The target is a DUF6869 domain-containing protein from Alphaproteobacteria.

Target sequence: MGQNRYRDELERALARSDAKSLRDTISVYHQFAALDGKAAQSFYDDNSVEIDAVILSVNDPDKAFAYLALSTSMFDEPRFLMLMAAGPLENLMKKPRREVIGRIVAEARKNPRFRWMLTGVYLHAISDDARLAIAPLIAGMSSEGPVPDRSS

Starting minibinder sequence: MSLFFYLLGMSPEDQLVVFEVVRKLRNGKYEKAEKELREFLKENKDYSESFKEVVEIILDYIEEVLN

Modelled complex:
Amino acid sequence: MGQNRYRDELERALARSDAKSLRDTISVYHQFAALDGKAAQSFYDDNSVEIDAVILSVNDPDKAFAYLALSTSMFDEPRFLMLMAAGPLENLMKKPRREVIGRIVAEARKNPRFRWMLTGVYLHAISDDARLAIAPLIAGMSSEGPVPDRSS
Amino acid sequence: MSLFFYLLGMSPEDQLVVFEVVRKLRNGKYEKAEKELREFLKENKDYSESFKEVVEIILDYIEEVLN
């Protein structure tokens, strides 16, 4: 569980003074993620600040958690949520401080989509501590099933 | 080793292949994952460099686990 005054990471993200900017940024990234080839390159050239902000969000864990939580609320596509899992979520777990691991575990218990996204993390890219912490959260979970419903 | 930057350099269709393979690895289905990757490569498709690199990374890992 994050800071005591927020129930979950989505509530924390929406309470930020820059919440609108974060939503706009993740929306740009979502559009980028649907493109390939020349279209993706052209879109990146026009929107590199927003796209790079998501890619490099591990440098500011509070933003990474915000982008992840917002994504579970704003988008339904399994591919996009798995891309977020393989990117910002996985990056948080490469060299995580203990408190980051705790936030991941707490959020996974509260947000079914966030828990489901953990099934898409490449386990050999993350730290031993993170791997051990998330193992019980994803044990027996079907990663081939539909994306869980949004948290209420 | 991170797959993320390679994922950004490939098509959405190829990303889905990678995600399915990663899920199989998480479930311990190493032989099945290897078979599927080698079948994709036999299709004689023009795969992106990012996809080829991810496939090599995953196949190297599978071989390490199975040996």

Every structure and binding outcome described here was predicted by computer, and none was measured.

The first mutant, L7V, caused a large predicted loss of binding. Leu7, in the binder's first helix, had rested against the target's Leu83, and with valine the model could no longer place the binder reliably. Valine is also hydrophobic, but it is a carbon shorter and may have left this space underfilled.

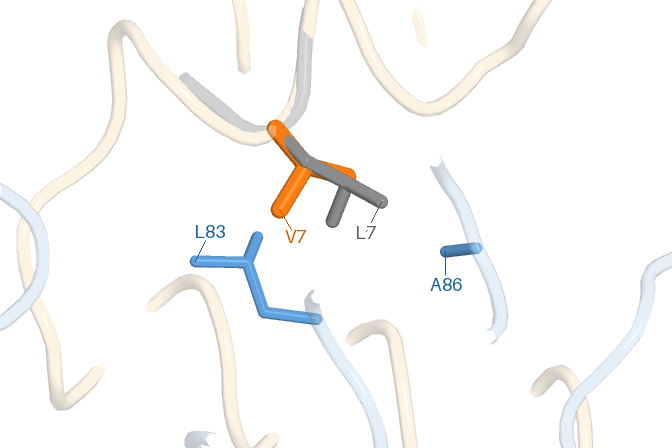
L7V beside the target's Leu83 and Ala86, with the old side chain in gray, the new one in orange and target residues in blue. Throughout, dashed lines are the polar contacts of just the one model drawn; the text goes by what most predictions agree on, which may be fewer bonds.

With L16Y, predicted binding was reduced. Leu16, in the binder's second helix, had lain against the target's Arg79, and the mutant had no dependable docked structure. An arginine offers a stretch of nonpolar carbons as well as a charge, and leucine may have fitted against these better than a bulky ring could.

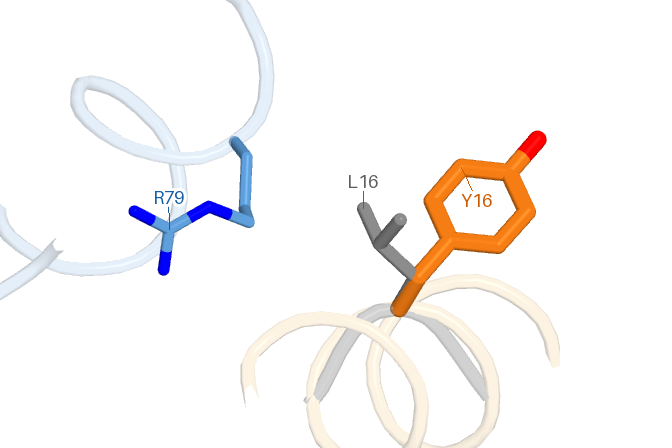
L16Y with the target's Arg79.

L8K made the modelled interaction much weaker. The binder's Leu8 had reached from the first helix to the target's Ile55 and Leu83, whereas the lysine mutant's placement was uncertain. Burying a charge between hydrophobic side chains is costly, which probably accounted for the loss.

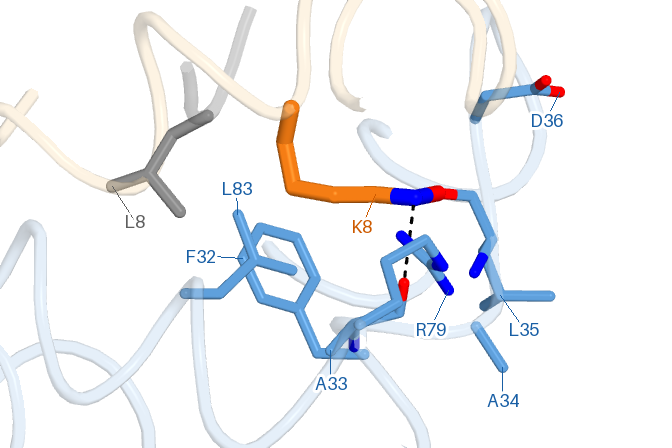
L8K among target residues including Phe32, Asp36, Arg79 and Leu83.

S2P brought a predicted loss. Ser2, in the loop before the binder's first helix, had formed a hydrogen bond with the target's Lys94, and no trustworthy complex emerged with proline. Proline lacks the hydroxyl and restricts the backbone, so it may have disturbed both the contact and the start of the helix.

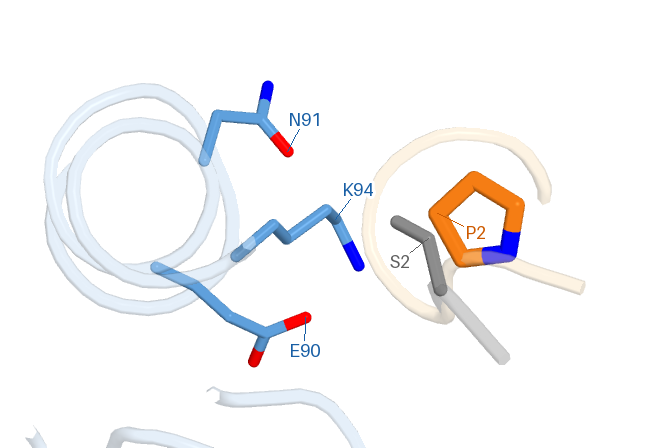
S2P near the target's Glu90, Asn91 and Lys94.

Predicted binding fell sharply with P12K. Pro12, at the start of the binder's second helix, had sat against the target's Asp36 and Arg79; the mutant could not be docked with any certainty. Lysine might in principle pair with the aspartate, but it would also bring a positive charge near the arginine and replace a compact, rigid ring with a long, flexible chain.

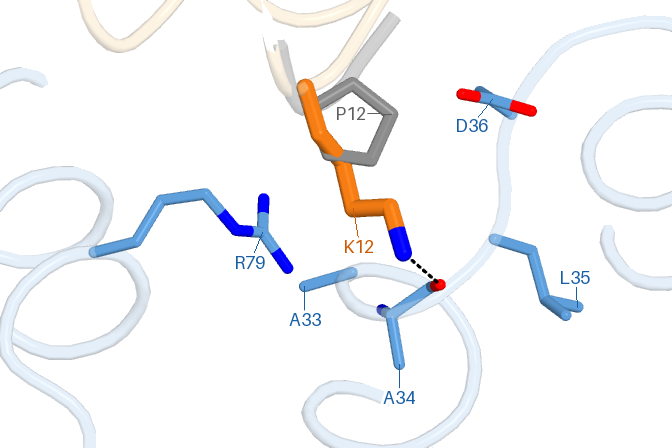
P12K near the target's Ala33 to Asp36 and Arg79.

F5Y improved predicted binding and became the current lead. In the binder's first helix, Tyr5 leaned on the target's Ile55 just as Phe5 had. The aromatic ring was preserved, and the added hydroxyl may have suited a partly exposed position. It had no evident partner, however, so the contacts did not explain the gain.

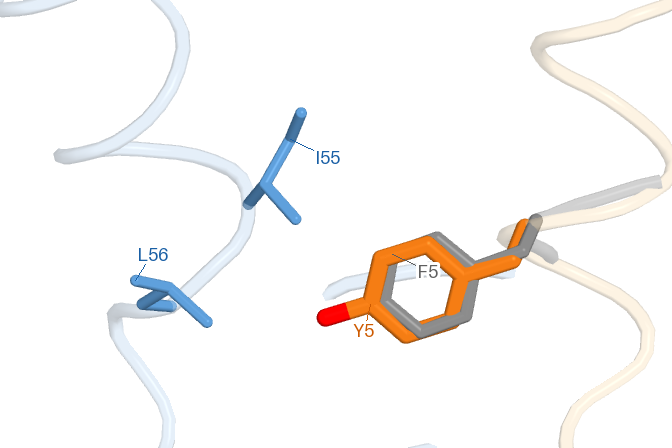
F5Y beside the target's Ile55 and Leu56.

F19Y+R26Y, made on this new lead, produced a large predicted loss. Both positions were in the binder's second helix. Phe19 had nestled against the target's Arg79, Met82 and Leu83, while Arg26 had touched Thr119 and Ile138 and hydrogen-bonded to the backbone of Ile138 and Met141. The mutant had no reliable binding arrangement. A hydroxyl at position 19 may have been hard to bury, or a stiff ring at 26 hard to accommodate, but the two effects could not be separated.

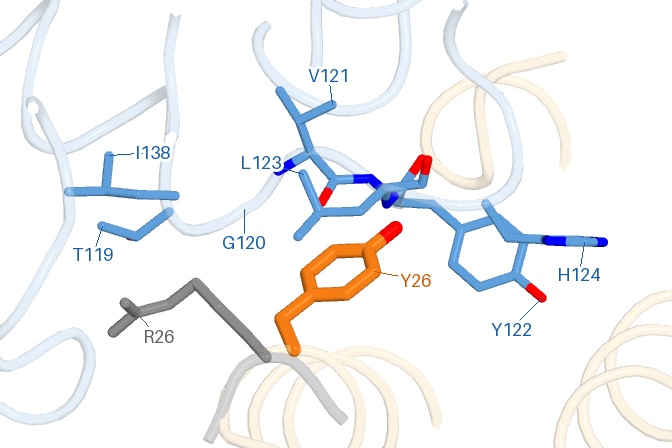
R26Y, with the mutant laid onto the earlier design's pose, near the target's Thr119 to His124 and Ile138.

V22I left predicted binding essentially unchanged, and the current lead kept its valine. Both side chains met the target's Tyr122 from the binder's second helix. There seemed to be room for an extra carbon, but it found no new partner.

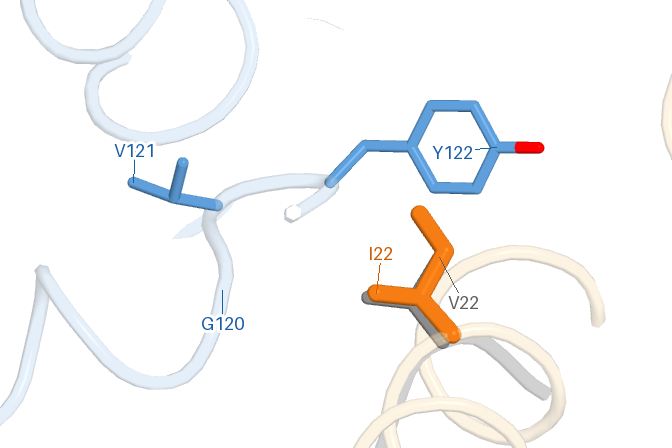
V22I beside the target's Gly120, Val121 and Tyr122.

The modelled interaction became far weaker with L16A+R23F. The binder's Leu16 had contacted the target's Arg79, and its Arg23 had lain against Ser143 in a target loop. With both replaced, the binder's position was left in doubt. Alanine offers little packing surface and phenylalanine may be a poor match for a polar loop, so either could have contributed.

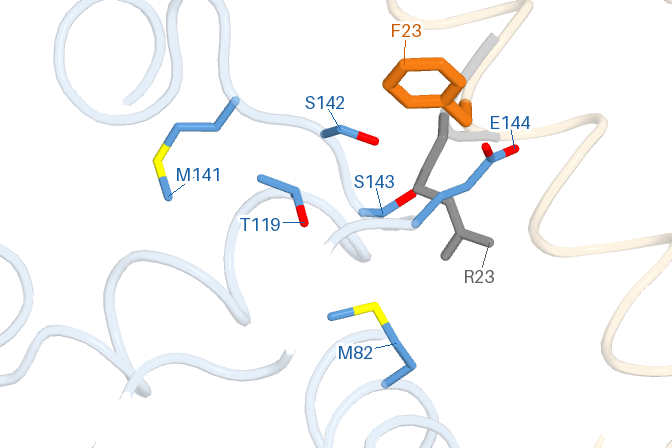
R23F near the target's Met82, Thr119 and Met141 to Glu144.

L16A+R26Q reduced predicted binding. The binder's Ala16 had no lasting contact with the target, giving up the packing against Arg79. Gln26 traded the arginine's backbone hydrogen bonds to the target's Ile138 and Met141 for bonds to the backbone of Leu118, Thr119 and Val121, and it touched Thr119 and Leu123. Nearby, the binder's Val22 shifted from Tyr122 to Gly120, its Tyr61 reached Tyr122, and its Asn27 hydrogen-bonded to Ser143. The new contacts did not add up to a better design.

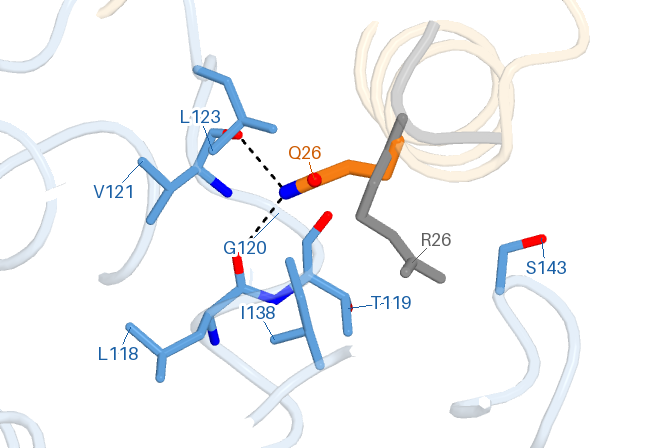
R26Q in the double mutant, with target residues including Leu118, Thr119, Val121 and Leu123.

R26Q alone gave a predicted gain and joined F5Y in the current lead. Gln26 again hydrogen-bonded to the backbone of the target's Leu118, Thr119 and Val121 and rested against Thr119 and Leu123. The binder's Val22 added a contact with Gly120, and its Arg23 one with Thr119. Glutamine's shorter side chain may have let the helix settle closer, with an amide that could both donate and accept hydrogen bonds. The comparison also identified L16A as the harmful half of the previous pair, showing how one mutation can mask another's benefit.

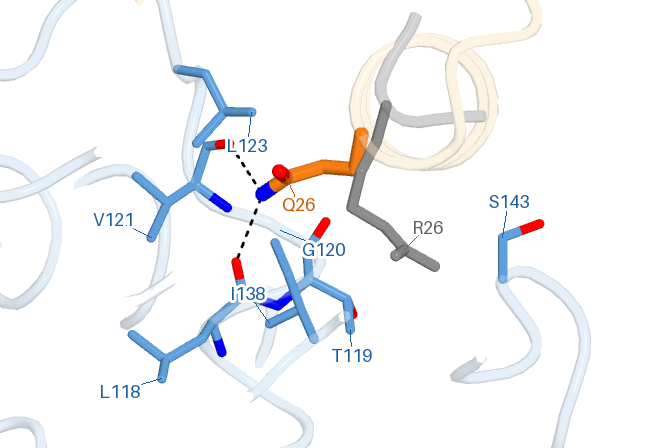
R26Q as a single mutation, with target residues including Leu118, Thr119, Val121 and Leu123.

L7F greatly reduced predicted binding. In the current lead, the binder's Leu7 only grazed the target's Leu83 and Ala86, yet phenylalanine left the model without a convincing complex. Since the smaller valine had also fared badly, this position appeared sensitive to size in both directions. Light contact did not necessarily mean spare room.

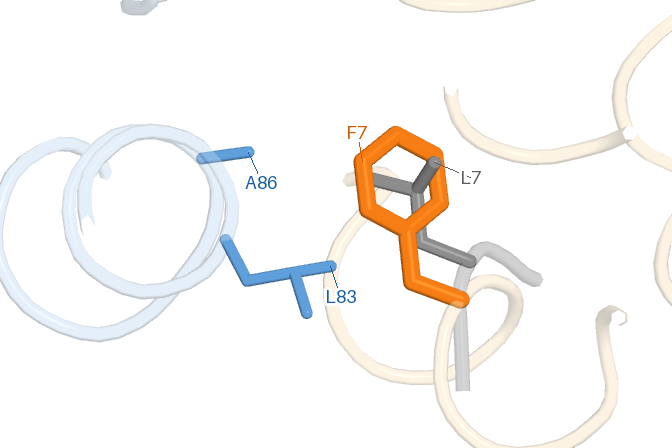
L7F beside the target's Leu83 and Ala86.

A large predicted loss followed L3M. At the start of the binder's first helix, Met3 still lay against the target's Tyr122, as Leu3 had. Branched leucine may have fitted the ring more snugly than flexible methionine, but the contacts themselves did not account for so large a drop.

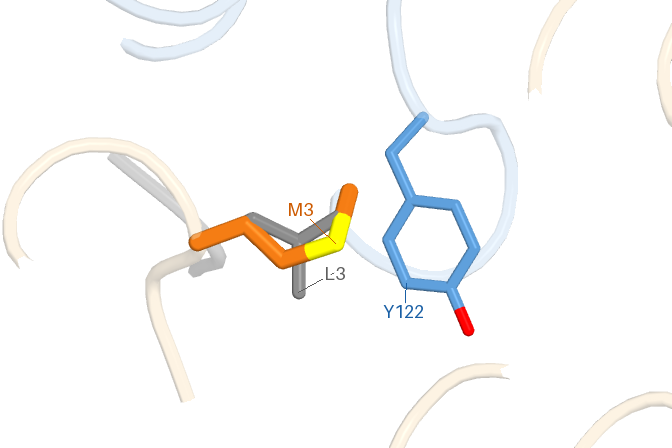
L3M with the target's Tyr122.

With Q26G+N27Q, the modelled interaction got stronger, and both mutations were carried forward. The binder's Gly26 gave up glutamine's hydrogen bonds and only brushed the target's Leu123 and Ile138. Next to it, where Asn27 had scarcely reached the target's Met141 and Ser143, the longer Gln27 hydrogen-bonded to the backbone of both and pressed against Ser143. The binder's Arg23 also gained a hydrogen bond to the backbone of Gly145, and its Lys29 one to Ser143. Removing one side chain while lengthening its neighbor may have helped the end of the helix engage this target loop, though neither mutation was tested alone.

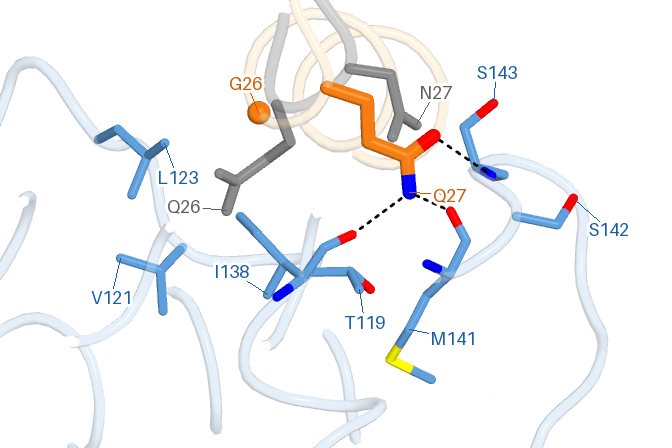
Q26G+N27Q near target residues including Leu123, Ile138, Met141 and Ser143.

I57W left the modelled interaction much weaker. Ile57, in the binder's fourth helix, had only skimmed the target's Tyr122. Tryptophan made fuller contact with it, but the interface changed elsewhere. The binder's Ser2 switched its hydrogen bond from Lys94 to Glu90, Phe4 lost Leu83 and gained Tyr29, Leu7 moved against Leu83, and Leu8 lost Ile55. The large ring seemed to have won a local contact at the cost of dislodging the first helix.

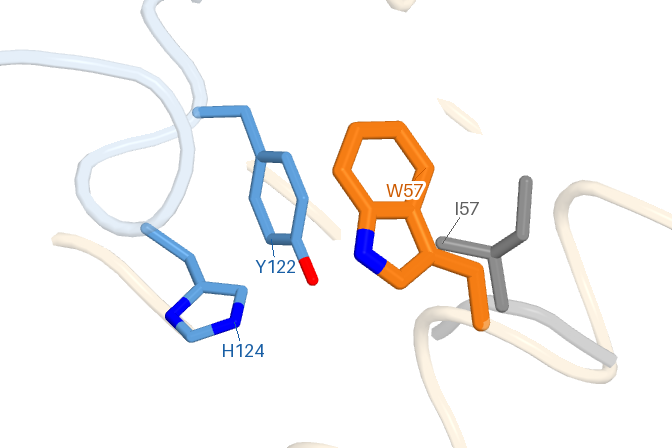
I57W beside the target's Tyr122 and His124.

Predicted binding declined with S2N. The binder's Asn2 kept the hydrogen bond to the target's Lys94, and its Met1 gained a contact with His124, so the contacts offered no clear cause. Together with the proline result, this suggested that serine's small size or backbone preferences mattered, beyond its ability to form that bond.

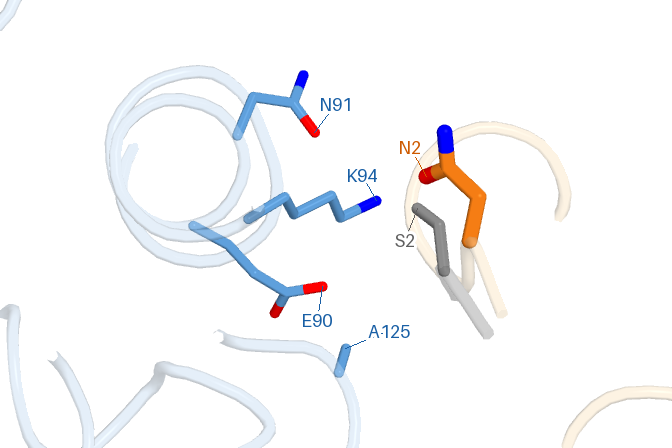
S2N near the target's Glu90, Asn91, Lys94 and Ala125.

L7I made no appreciable difference to predicted binding, so Leu7 stayed in the current lead. Like leucine, the binder's Ile7 made only glancing contact with the target's Leu83 and Ala86. Isoleucine matches leucine in size but branches like valine, suggesting that side-chain volume mattered more here than the branch point.

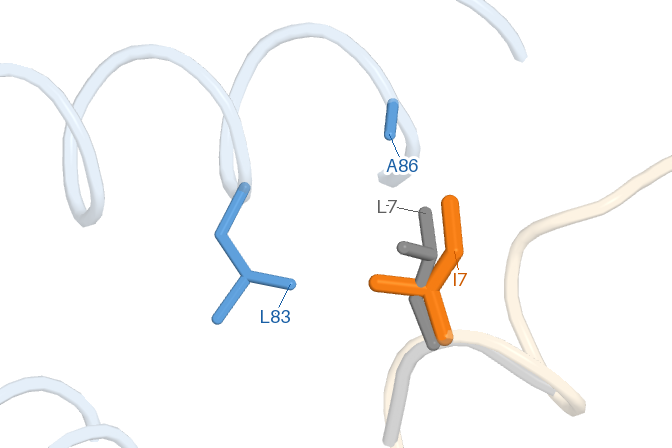
L7I beside the target's Leu83 and Ala86.

The best design overall was the Q26G+N27Q mutant, which differed from the starting binder by F5Y+R26G+N27Q. Its predicted binding was greatly improved over the start, and its interface was modelled with confidence.

Final minibinder sequence: MSLFYYLLGMSPEDQLVVFEVVRKLGQGKYEKAEKELREFLKENKDYSESFKEVVEIILDYIEEVLN

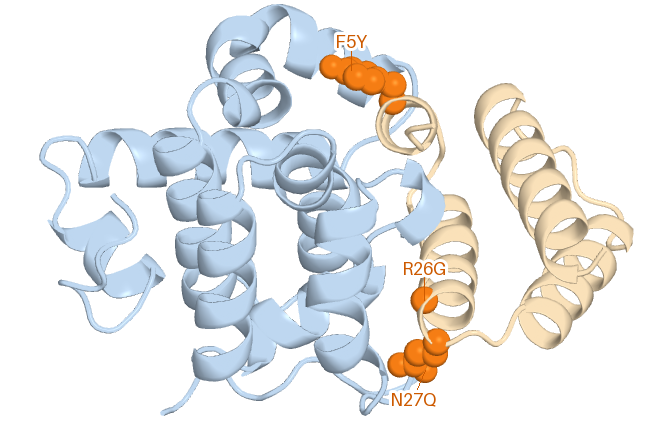
The final complex, with the target in pale blue, the binder in pale orange and the side chains that differ from the start as orange spheres.

Taken together, the predictions favored well-fitted nonpolar side chains over the target's Ile55, Met82, Leu83 and Ala86. The binder's Phe4, Leu8 and Phe19 covered this patch, with tyrosine preferred to phenylalanine at position 5 and leucine or isoleucine suiting position 7. Around the target's Arg79, the binder relied on compact Pro12, medium-sized Leu16 and a hydrogen bond from Gln15. The target's Tyr122 was met by the binder's Leu3, Val22, Leu25 and Tyr61, while serine was the best residue tried at position 2, opposite the target's Lys94.

At the target's loop from Met141 to Gly145, the predictions favored long polar side chains. The binder's Arg23 and Gln27 hydrogen-bonded to its backbone, Lys29 bonded to Ser143, and Lys24 formed a salt bridge with Glu144. Binder position 26 did better with glutamine than arginine, and better still with glycine when paired with Gln27.

The predictions argued against lysine at binder positions 8 and 12, bulky aromatics at 7, 16 and 57, smaller side chains at 7 and 16, methionine at 3, and proline or asparagine at 2. Overall, they favored preserving the close fit of the hydrophobic patch while refining the polar contacts at the end of the binder's second helix.